Scientist: The target is a plasmid stabilization system protein from Pasteurellaceae, possibly a single domain of it.

Target sequence: MANLILTTQAENDIDEIIDNVVEFTGYEQSGIKLHTDIFKKLKLLEFMPTIGITRNDGTRETFVRNYRIVYEIIEEDIFIITIIHTRRLYPRPS

Starting minibinder: SNLTLEEVKEFGEILSQAVNLVIRARLENGEDSGPEEEKIVERATEKIRAWFKKHGLGVEAAKSAFKIFKILFPNDAELGQEIFNRVLKRL

Structure prediction before any mutation:
Amino acid sequence: MANLILTTQAENDIDEIIDNVVEFTGYEQSGIKLHTDIFKKLKLLEFMPTIGITRNDGTRETFVRNYRIVYEIIEEDIFIITIIHTRRLYPRPS
Amino acid sequence: SNLTLEEVKEFGEILSQAVNLVIRARLENGEDSGPEEEKIVERATEKIRAWFKKHGLGVEAAKSAFKIFKILFPNDAELGQEIFNRVLKRL
């Protein structure tokens, strides 16, 4: 079983995403549901690390709702690099 | 009911990767994604045929594996169903 590691960046990304959805909708339940869906996908990555597709830089990506999860597999560990809305640029502009 | 864990994981990987590729194609190409989606479906079909050959399986096994896919990947079930239907037509 692979070890999944949320980077500090990815943790902050999740918090920001949830805060933004709650602010946009006005409903805490929207945030709870999205948080659940994100963590279900992360659980699947632990079970099946190779379900994502390769990016040009050698990292991998998978999707949940309108969000891209960018991750890397190093040996048997899965590092969640960032979680970003699909309409935003990634890699992030300098 | 008689699929091994390996068979289920391999099928799930094929279909999940196809789902992710279609999502990316639609993000990148919008209304013009059709030709790229066709390539993705053709490649997924080839991989499922290889999966059949590797394990001595057929279409009924793929249908069973897809039922399991929907349980494991509920958020991908709708697009997964669309892609799987298109794969079935090519098999």

All structures and binding outcomes here are computed predictions, not measurements.

Would Ile23 to Val, Leu27 to His and Asn75 to Ser be a step backward for this binder?

Colleague: Yes, predicted binding worsens. On the binder's first helix, Leu27 lies against the target's Phe63 and Thr86. His27 hydrogen bonds to that threonine but leaves the phenylalanine, while Val23 still reaches it. Binder position 75 only grazes the target either way. Losing nonpolar cover over the ring may be the cost, though the edits aren't separated. The starting design remains the parent sequence.

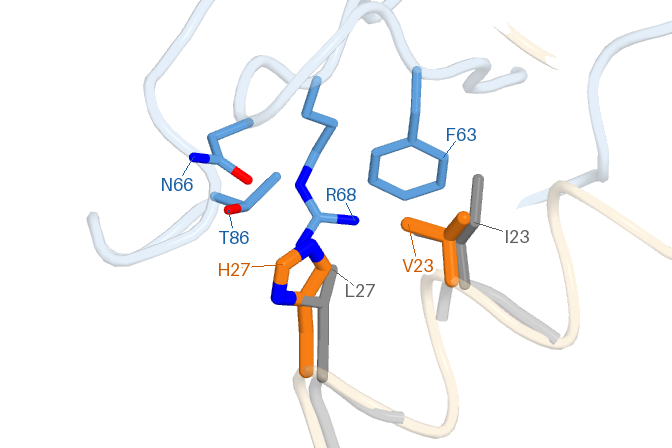
Leu27 to His and Ile23 to Val near target Phe63 and Thr86, with old side chains gray, new ones orange and target residues blue. These views use one predicted model apiece and draw its polar contacts as dashes; a bond that most other predictions lack is treated as absent in the text.

Scientist: With Ile23 to Leu and Phe73 to Leu, does the binder still hold onto the target as well as before?

Colleague: No, it is predicted to hold on far less well. Phe73, in a binder loop, rests on a hydrophobic patch formed by the target's Leu44, Met48 and Ile51. The smaller leucine reaches only Leu44. Binder position 23 keeps its contact with target Phe63, so the loop edit is the likelier cause.

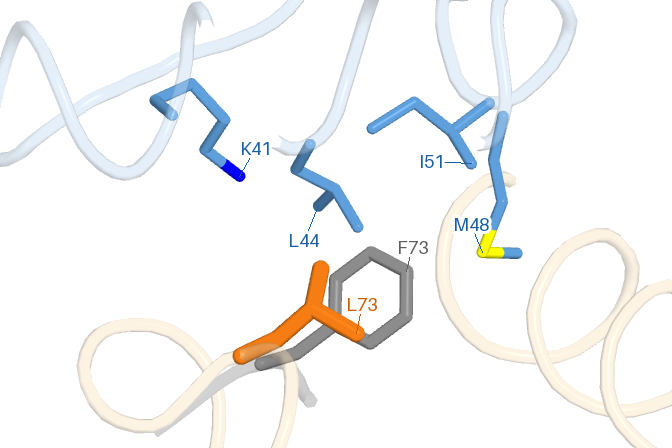
Phe73 to Leu beside target Leu44, Met48 and Ile51.

Scientist: Characterise the effect of Ile23 to Leu, Phe73 to Met and Asp76 to Ala on binding.

Colleague: Strongly unfavourable: modelled binding suffers badly. Met73 touches the target's Leu44 and Met48 but misses Ile51. On the binder's fourth helix, alanine removes the salt bridge from Asp76 to target Lys41. Leu23 still meets target Phe63. Both the lost packing and the lost charge pair could contribute.

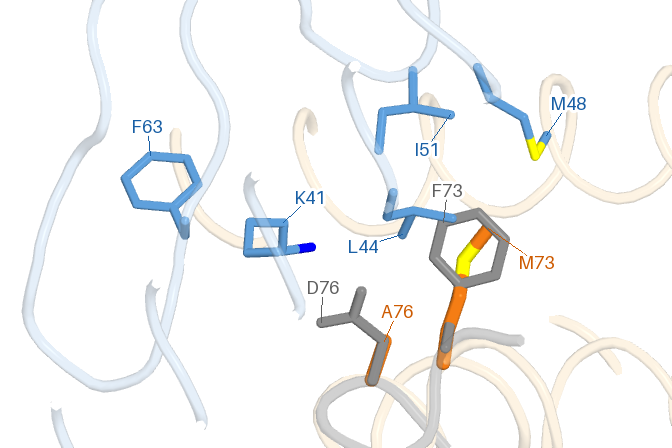
Phe73 to Met and Asp76 to Ala, with target Lys41, Leu44, Met48 and Ile51.

Scientist: Would Glu10 to Asp with His55 to Tyr be a step backward?

Colleague: No, a predicted step forward. These positions lie on the binder's first and second helices, and neither has a lasting contact with the target before or after, so the contacts don't explain the gain. Both edits enter the parent sequence.

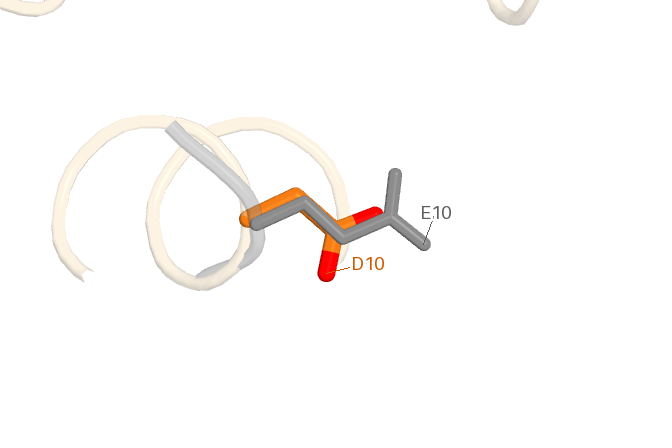
Glu10 to Asp, with no target residue close enough to draw.

Scientist: Does a candidate with Ser16 to Tyr, Leu72 to Tyr and Phe73 to Val hold on as well as that parent sequence?

Colleague: No, its computed hold is much weaker. Val73 keeps only Leu44 of the target's hydrophobic patch. Tyr16 meets target Ile51 as serine does, and Tyr72 gives up leucine's faint contact with target Lys40 and Leu44. The binder's Phe69 picks up target Met48, but its Lys9, Glu13 and Gln17 each lose some packing, which suggests a disturbance extending along the first helix.

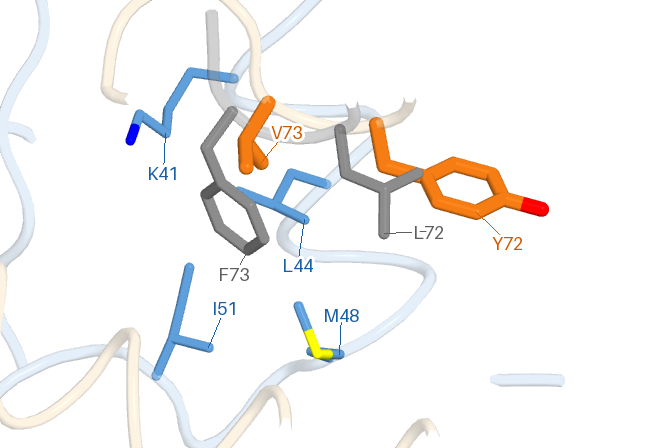
Phe73 to Val and Leu72 to Tyr near target Leu44, Met48 and Ile51.

Scientist: How would you characterise the effect of Lys9 to Gln?

Colleague: Neutral: predicted binding is essentially unaltered. From the first helix, either side chain lies against the target's Phe47 and Met48. Glutamine's methylene groups can probably stand in for lysine's, so the positive charge seems dispensable. The parent sequence keeps Lys9.

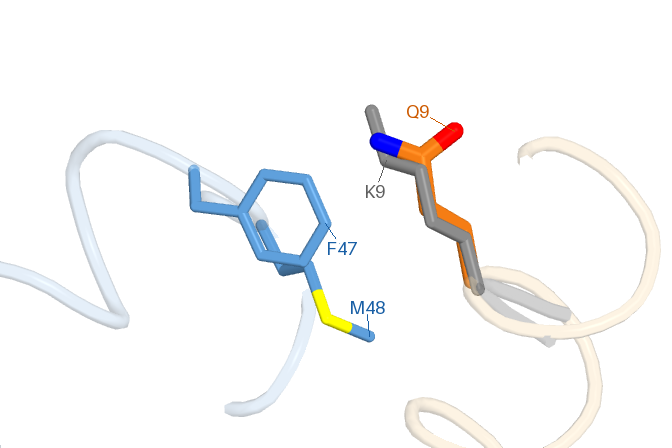
Lys9 to Gln beside target Phe47 and Met48.

Scientist: Would Leu5 to Val, Asn20 to Phe and Phe73 to Trp set the binder back?

Colleague: Yes, predicted binding worsens greatly. This candidate can't be placed reliably on the target, so its new contacts are unknown. In the parent sequence, Leu5 just brushes target Phe47 and Phe73 covers the hydrophobic patch. Asn20, on the first helix, hydrogen bonds to the target's Thr62 and Ile51 backbone while nestling against Ile53 and Phe63. A phenylalanine side chain cannot make those bonds, and two enlarged residues might crowd the interface.

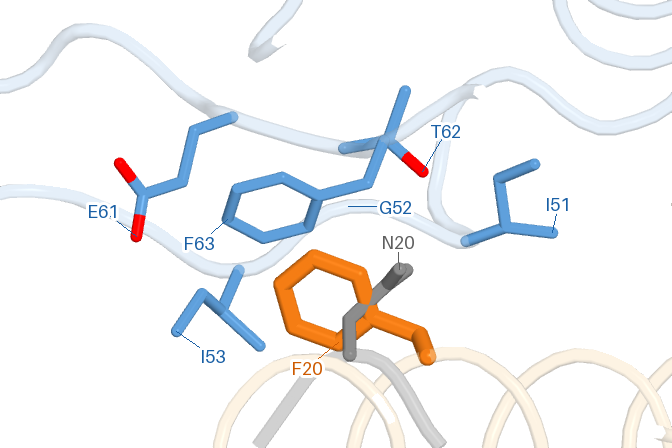
Asn20 to Phe among target Ile51, Ile53, Thr62 and Phe63.

Scientist: Does the Pro74 to Glu variant still hold onto the target as well?

Colleague: Yes, and even better, by prediction. Pro74, at the start of the binder's fourth helix, simply rests against target Lys40. Glutamate forms a salt bridge with that lysine, and the neighbouring binder Asn75 settles against target Asp37. Pairing opposite charges plausibly accounts for the gain. Glu74 joins the parent sequence.

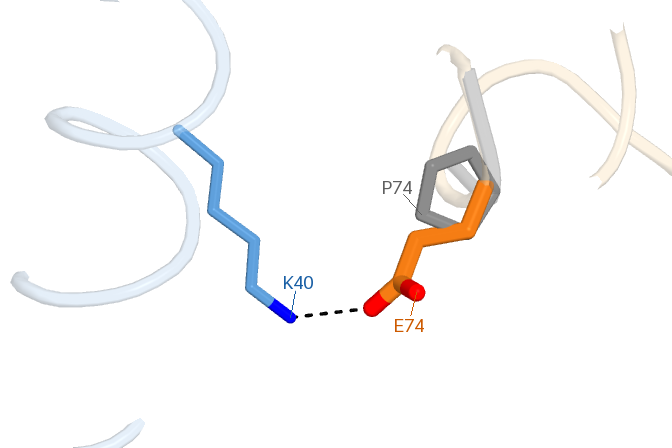
Pro74 to Glu beside target Lys40.

Scientist: Characterise the combined effect of Glu13 to Asp, Ile23 to Val and Glu74 to Lys.

Colleague: Very unfavourable: computed binding falls sharply. Lys74 loses the bridge to target Lys40, which probably repels it, and binder Asn75 leaves target Asp37. The first-helix edits look milder: Asp13 keeps the hydrogen bond to target Thr50 and adds one to the Ile51 backbone, while Val23 stays on target Phe63. The charge reversal is the leading suspect, though it isn't isolated.

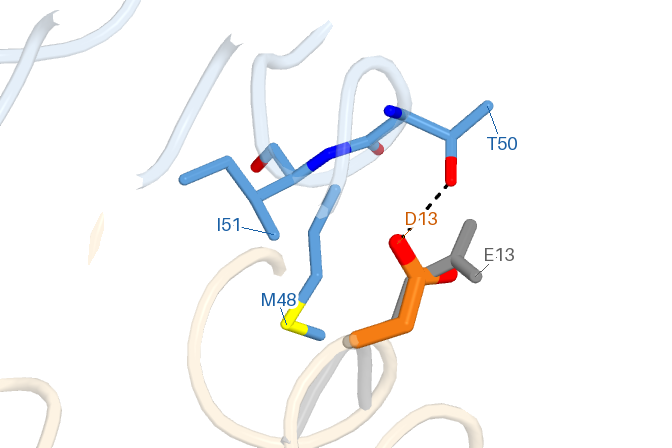
Glu13 to Asp near target Met48, Thr50 and Ile51.

Scientist: Would Glu42 to Arg be a step backward?

Colleague: No, the prediction is more like standing still. This second-helix position makes no stable contact with the target with either charge, which fits the lack of effect. The parent sequence is unchanged.

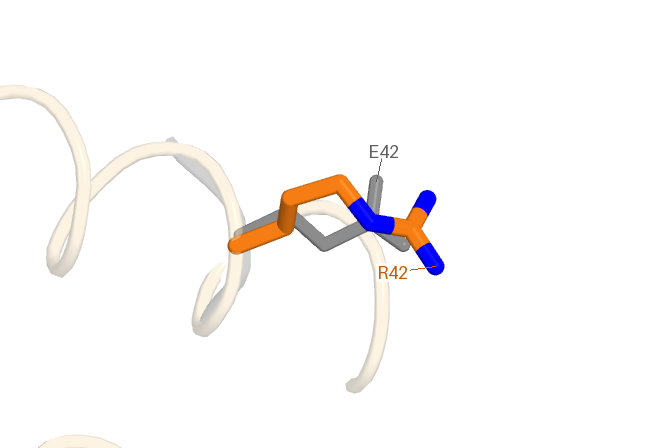
Glu42 to Arg, with no target residue within drawing range.

Scientist: With Glu7 to Gln, Lys39 to Glu and Glu42 to Arg together, does the binder hold on as well as before?

Colleague: Yes, and it is expected to hold on better. Position 7 on the first helix and positions 39 and 42 on the second have no persistent target contact before or after, so the contacts offer no explanation. Since Arg42 alone is neutral, the gain presumably needs at least one of the other edits. All three carry forward.

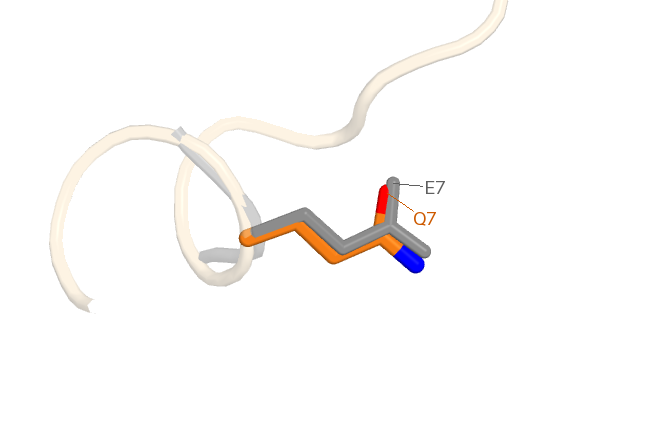
Glu7 to Gln, with no target residue near enough to show.

Scientist: What is the effect of Leu27 to Asn on binding?

Colleague: Unfavourable: predicted binding suffers. Asparagine keeps the contact with target Thr86 but loses Phe63, and the binder's Arg24 loses its hydrogen bond to the backbone of target Thr54. As with histidine earlier, a more polar residue leaves the aromatic ring, suggesting that this position needs a nonpolar side chain.

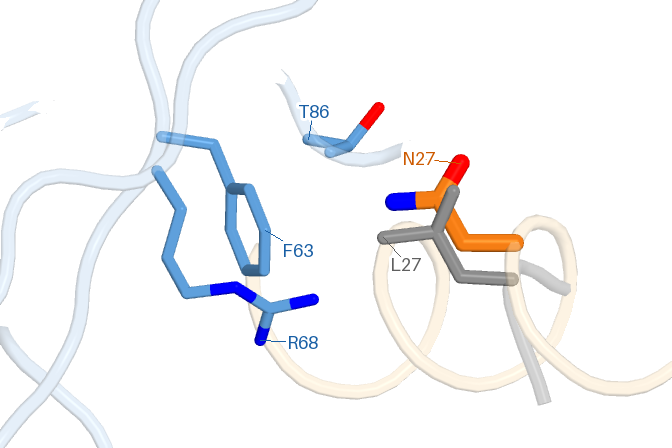
Leu27 to Asn near target Phe63, Arg68 and Thr86.

Scientist: Would Leu27 to Met with Phe73 to Tyr be a step backward?

Colleague: Yes, a large one in modelled binding. Yet Met27 still meets the target's Phe63 and Thr86, and Tyr73 its Leu44, Met48 and Ile51. The losses appear elsewhere: binder Arg24 drops its bond to the target's Thr54 backbone, and binder Asn75 parts from target Asp37. Tyrosine's hydroxyl may sit poorly in nonpolar surroundings, but the contacts don't fully explain so large a decline.

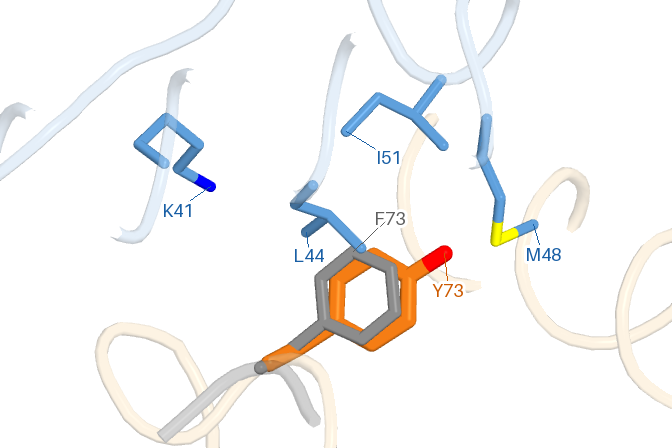
Phe73 to Tyr beside target Lys41, Leu44, Met48 and Ile51.

Scientist: Does the Glu74 to Pro variant keep as good a hold on the target?

Colleague: No, it is predicted to hold on less well. The restored proline only skims target Lys40 and cannot form a salt bridge. Single edits in both directions now point to the value of that charge pair, and Glu74 stays.

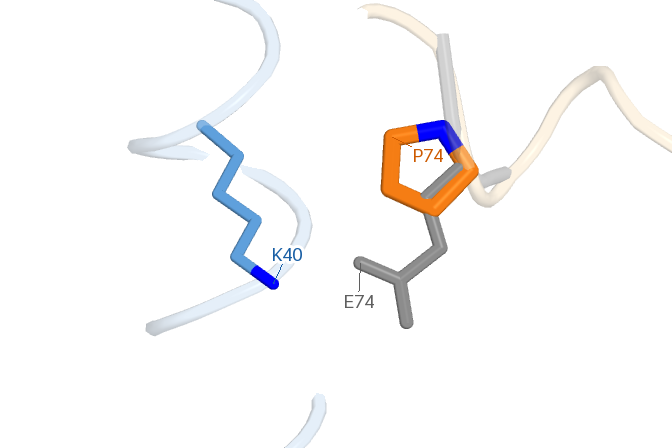
Glu74 to Pro beside target Lys40.

Scientist: Characterise the effect of Leu5 to Ile, Leu72 to Pro and Phe73 to Lys.

Colleague: Highly unfavourable: expected binding drops a long way. The charged Lys73 leaves the target's hydrophobic patch, and Ile5 only grazes target Phe47, where leucine sits more closely. Pro72 loses a faint contact with target Leu44 and may distort the end of the binder's third helix. The binder's Gln17, Glu74 and Asn75 also lose contacts, including the bridge to target Lys40, so several causes are possible.

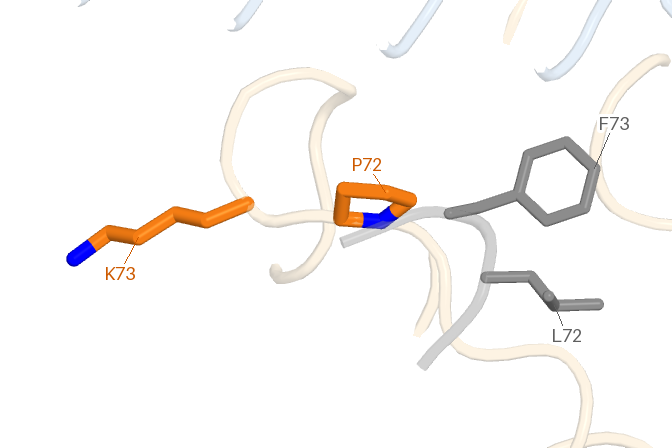
Phe73 to Lys and Leu72 to Pro, with the old binder laid onto the new pose and no target residue close enough to draw.

Scientist: Would Lys9 to Glu, Phe73 to Met and Asn75 to Leu move the binder backward?

Colleague: Yes, predicted binding is far worse. Glu9 still touches target Met48 but loses both the packing and the backbone hydrogen bond with Phe47. Met73 has no steady partner this time, while Leu75 keeps the contact with target Asp37. The binder's Leu5, Asn20 and Arg24 each lose an interaction too, as though the loop and first helix loosen together.

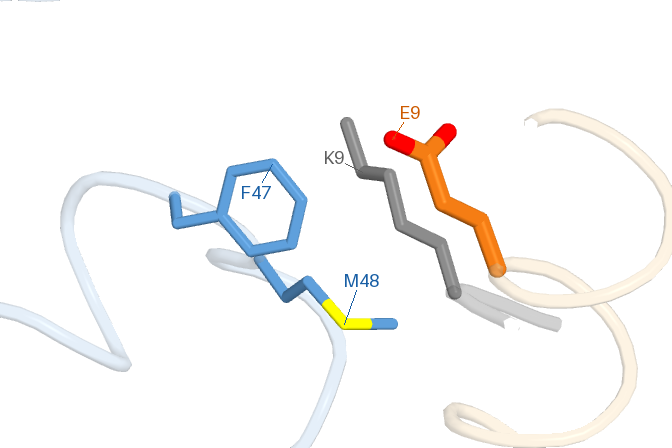
Lys9 to Glu beside target Phe47 and Met48.

Scientist: With Phe73 to Glu alone, does the binder still hold on as well?

Colleague: No, its computed hold weakens. Glu73 gains a salt bridge to target Lys41 and still touches Leu44, but gives up Met48 and Ile51. Binder Asn75 also loses target Asp37. The new charge pair apparently can't replace the ring's hydrophobic coverage. The decline is smaller than in the other candidates that change Phe73, perhaps thanks to the bridge, or because those carry additional edits.

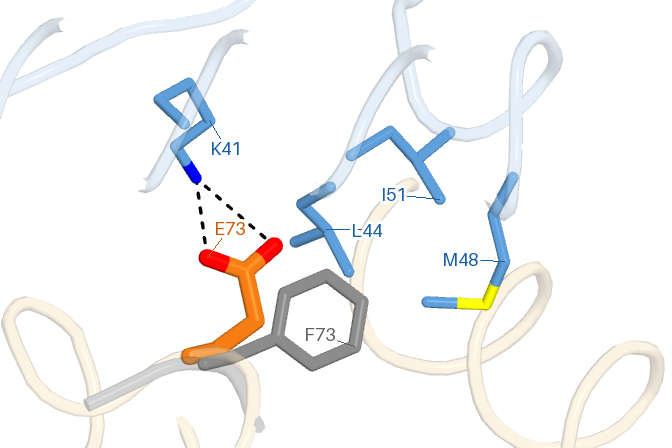
Phe73 to Glu among target Lys41, Leu44, Met48 and Ile51.

Scientist: How would you characterise Gln17 to Thr?

Colleague: Unfavourable: binding is predicted to suffer. From the first helix, Gln17 hydrogen bonds to the backbone of target Thr50 and lies across the target's Ile51 and Ile53. Threonine makes only glancing contact with all three. It is polar too, but probably too short to span the gap.

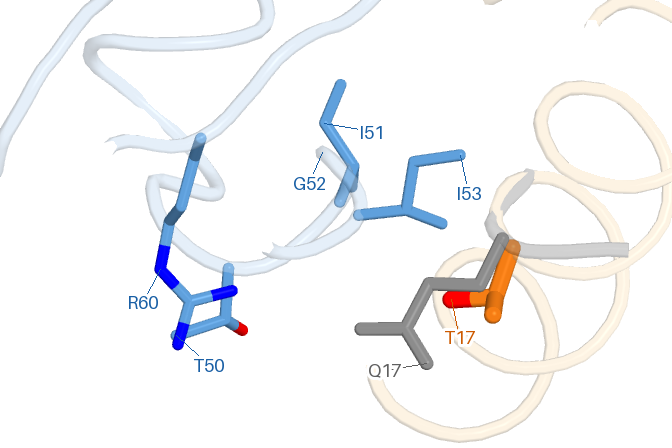
Gln17 to Thr near target Thr50, Ile51 and Ile53.

Scientist: Which design comes out best overall?

Colleague: The one carrying Glu7 to Gln, Glu10 to Asp, Lys39 to Glu, Glu42 to Arg, His55 to Tyr and Pro74 to Glu. Its predicted binding is far better than the starting design's, and its interface is modelled with confidence.

Final sequence: SNLTLEQVKDFGEILSQAVNLVIRARLENGEDSGPEEEEIVRRATEKIRAWFKKYGLGVEAAKSAFKIFKILFENDAELGQEIFNRVLKRL

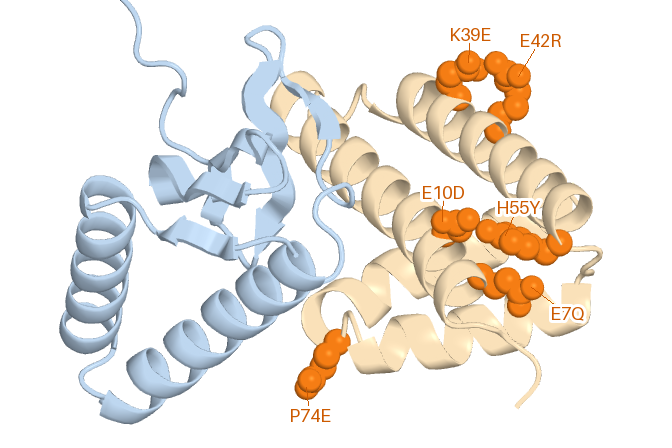
The whole final complex, with the target pale blue, the binder pale orange and side chains that differ from the start as orange spheres.

Scientist: What does this target want from a binder?

Colleague: The predictions favour phenylalanine at binder position 73, covering the target's Leu44, Met48 and Ile51. Every candidate replacing it fares worse, although only glutamate appears as a lone edit. Beside it, they favour acidic residues at 74 and 76, paired with target Lys40 and Lys41, with the clearest evidence for Glu74.

Along the binder's first helix, they favour the long, polar Gln17 reaching the target's Thr50 backbone and the nonpolar Leu27 against target Phe63. Position 9 accepts lysine or glutamine. The best design also keeps hydrogen bonds from Glu13, Asn20 and Arg24, a salt bridge from Arg24 to target Glu61, and nonpolar contacts from Leu5, Leu21 and Ile23, though no single edit tests these. Changes away from the interface can help as well, for reasons the contacts don't reveal.

The predictions argue against shrinking or charging binder position 73, putting proline or lysine at 74, shortening 17 or making 27 polar. At 27 and 73, candidates that trade hydrophobic coverage for a new hydrogen bond or salt bridge are still expected to bind less well.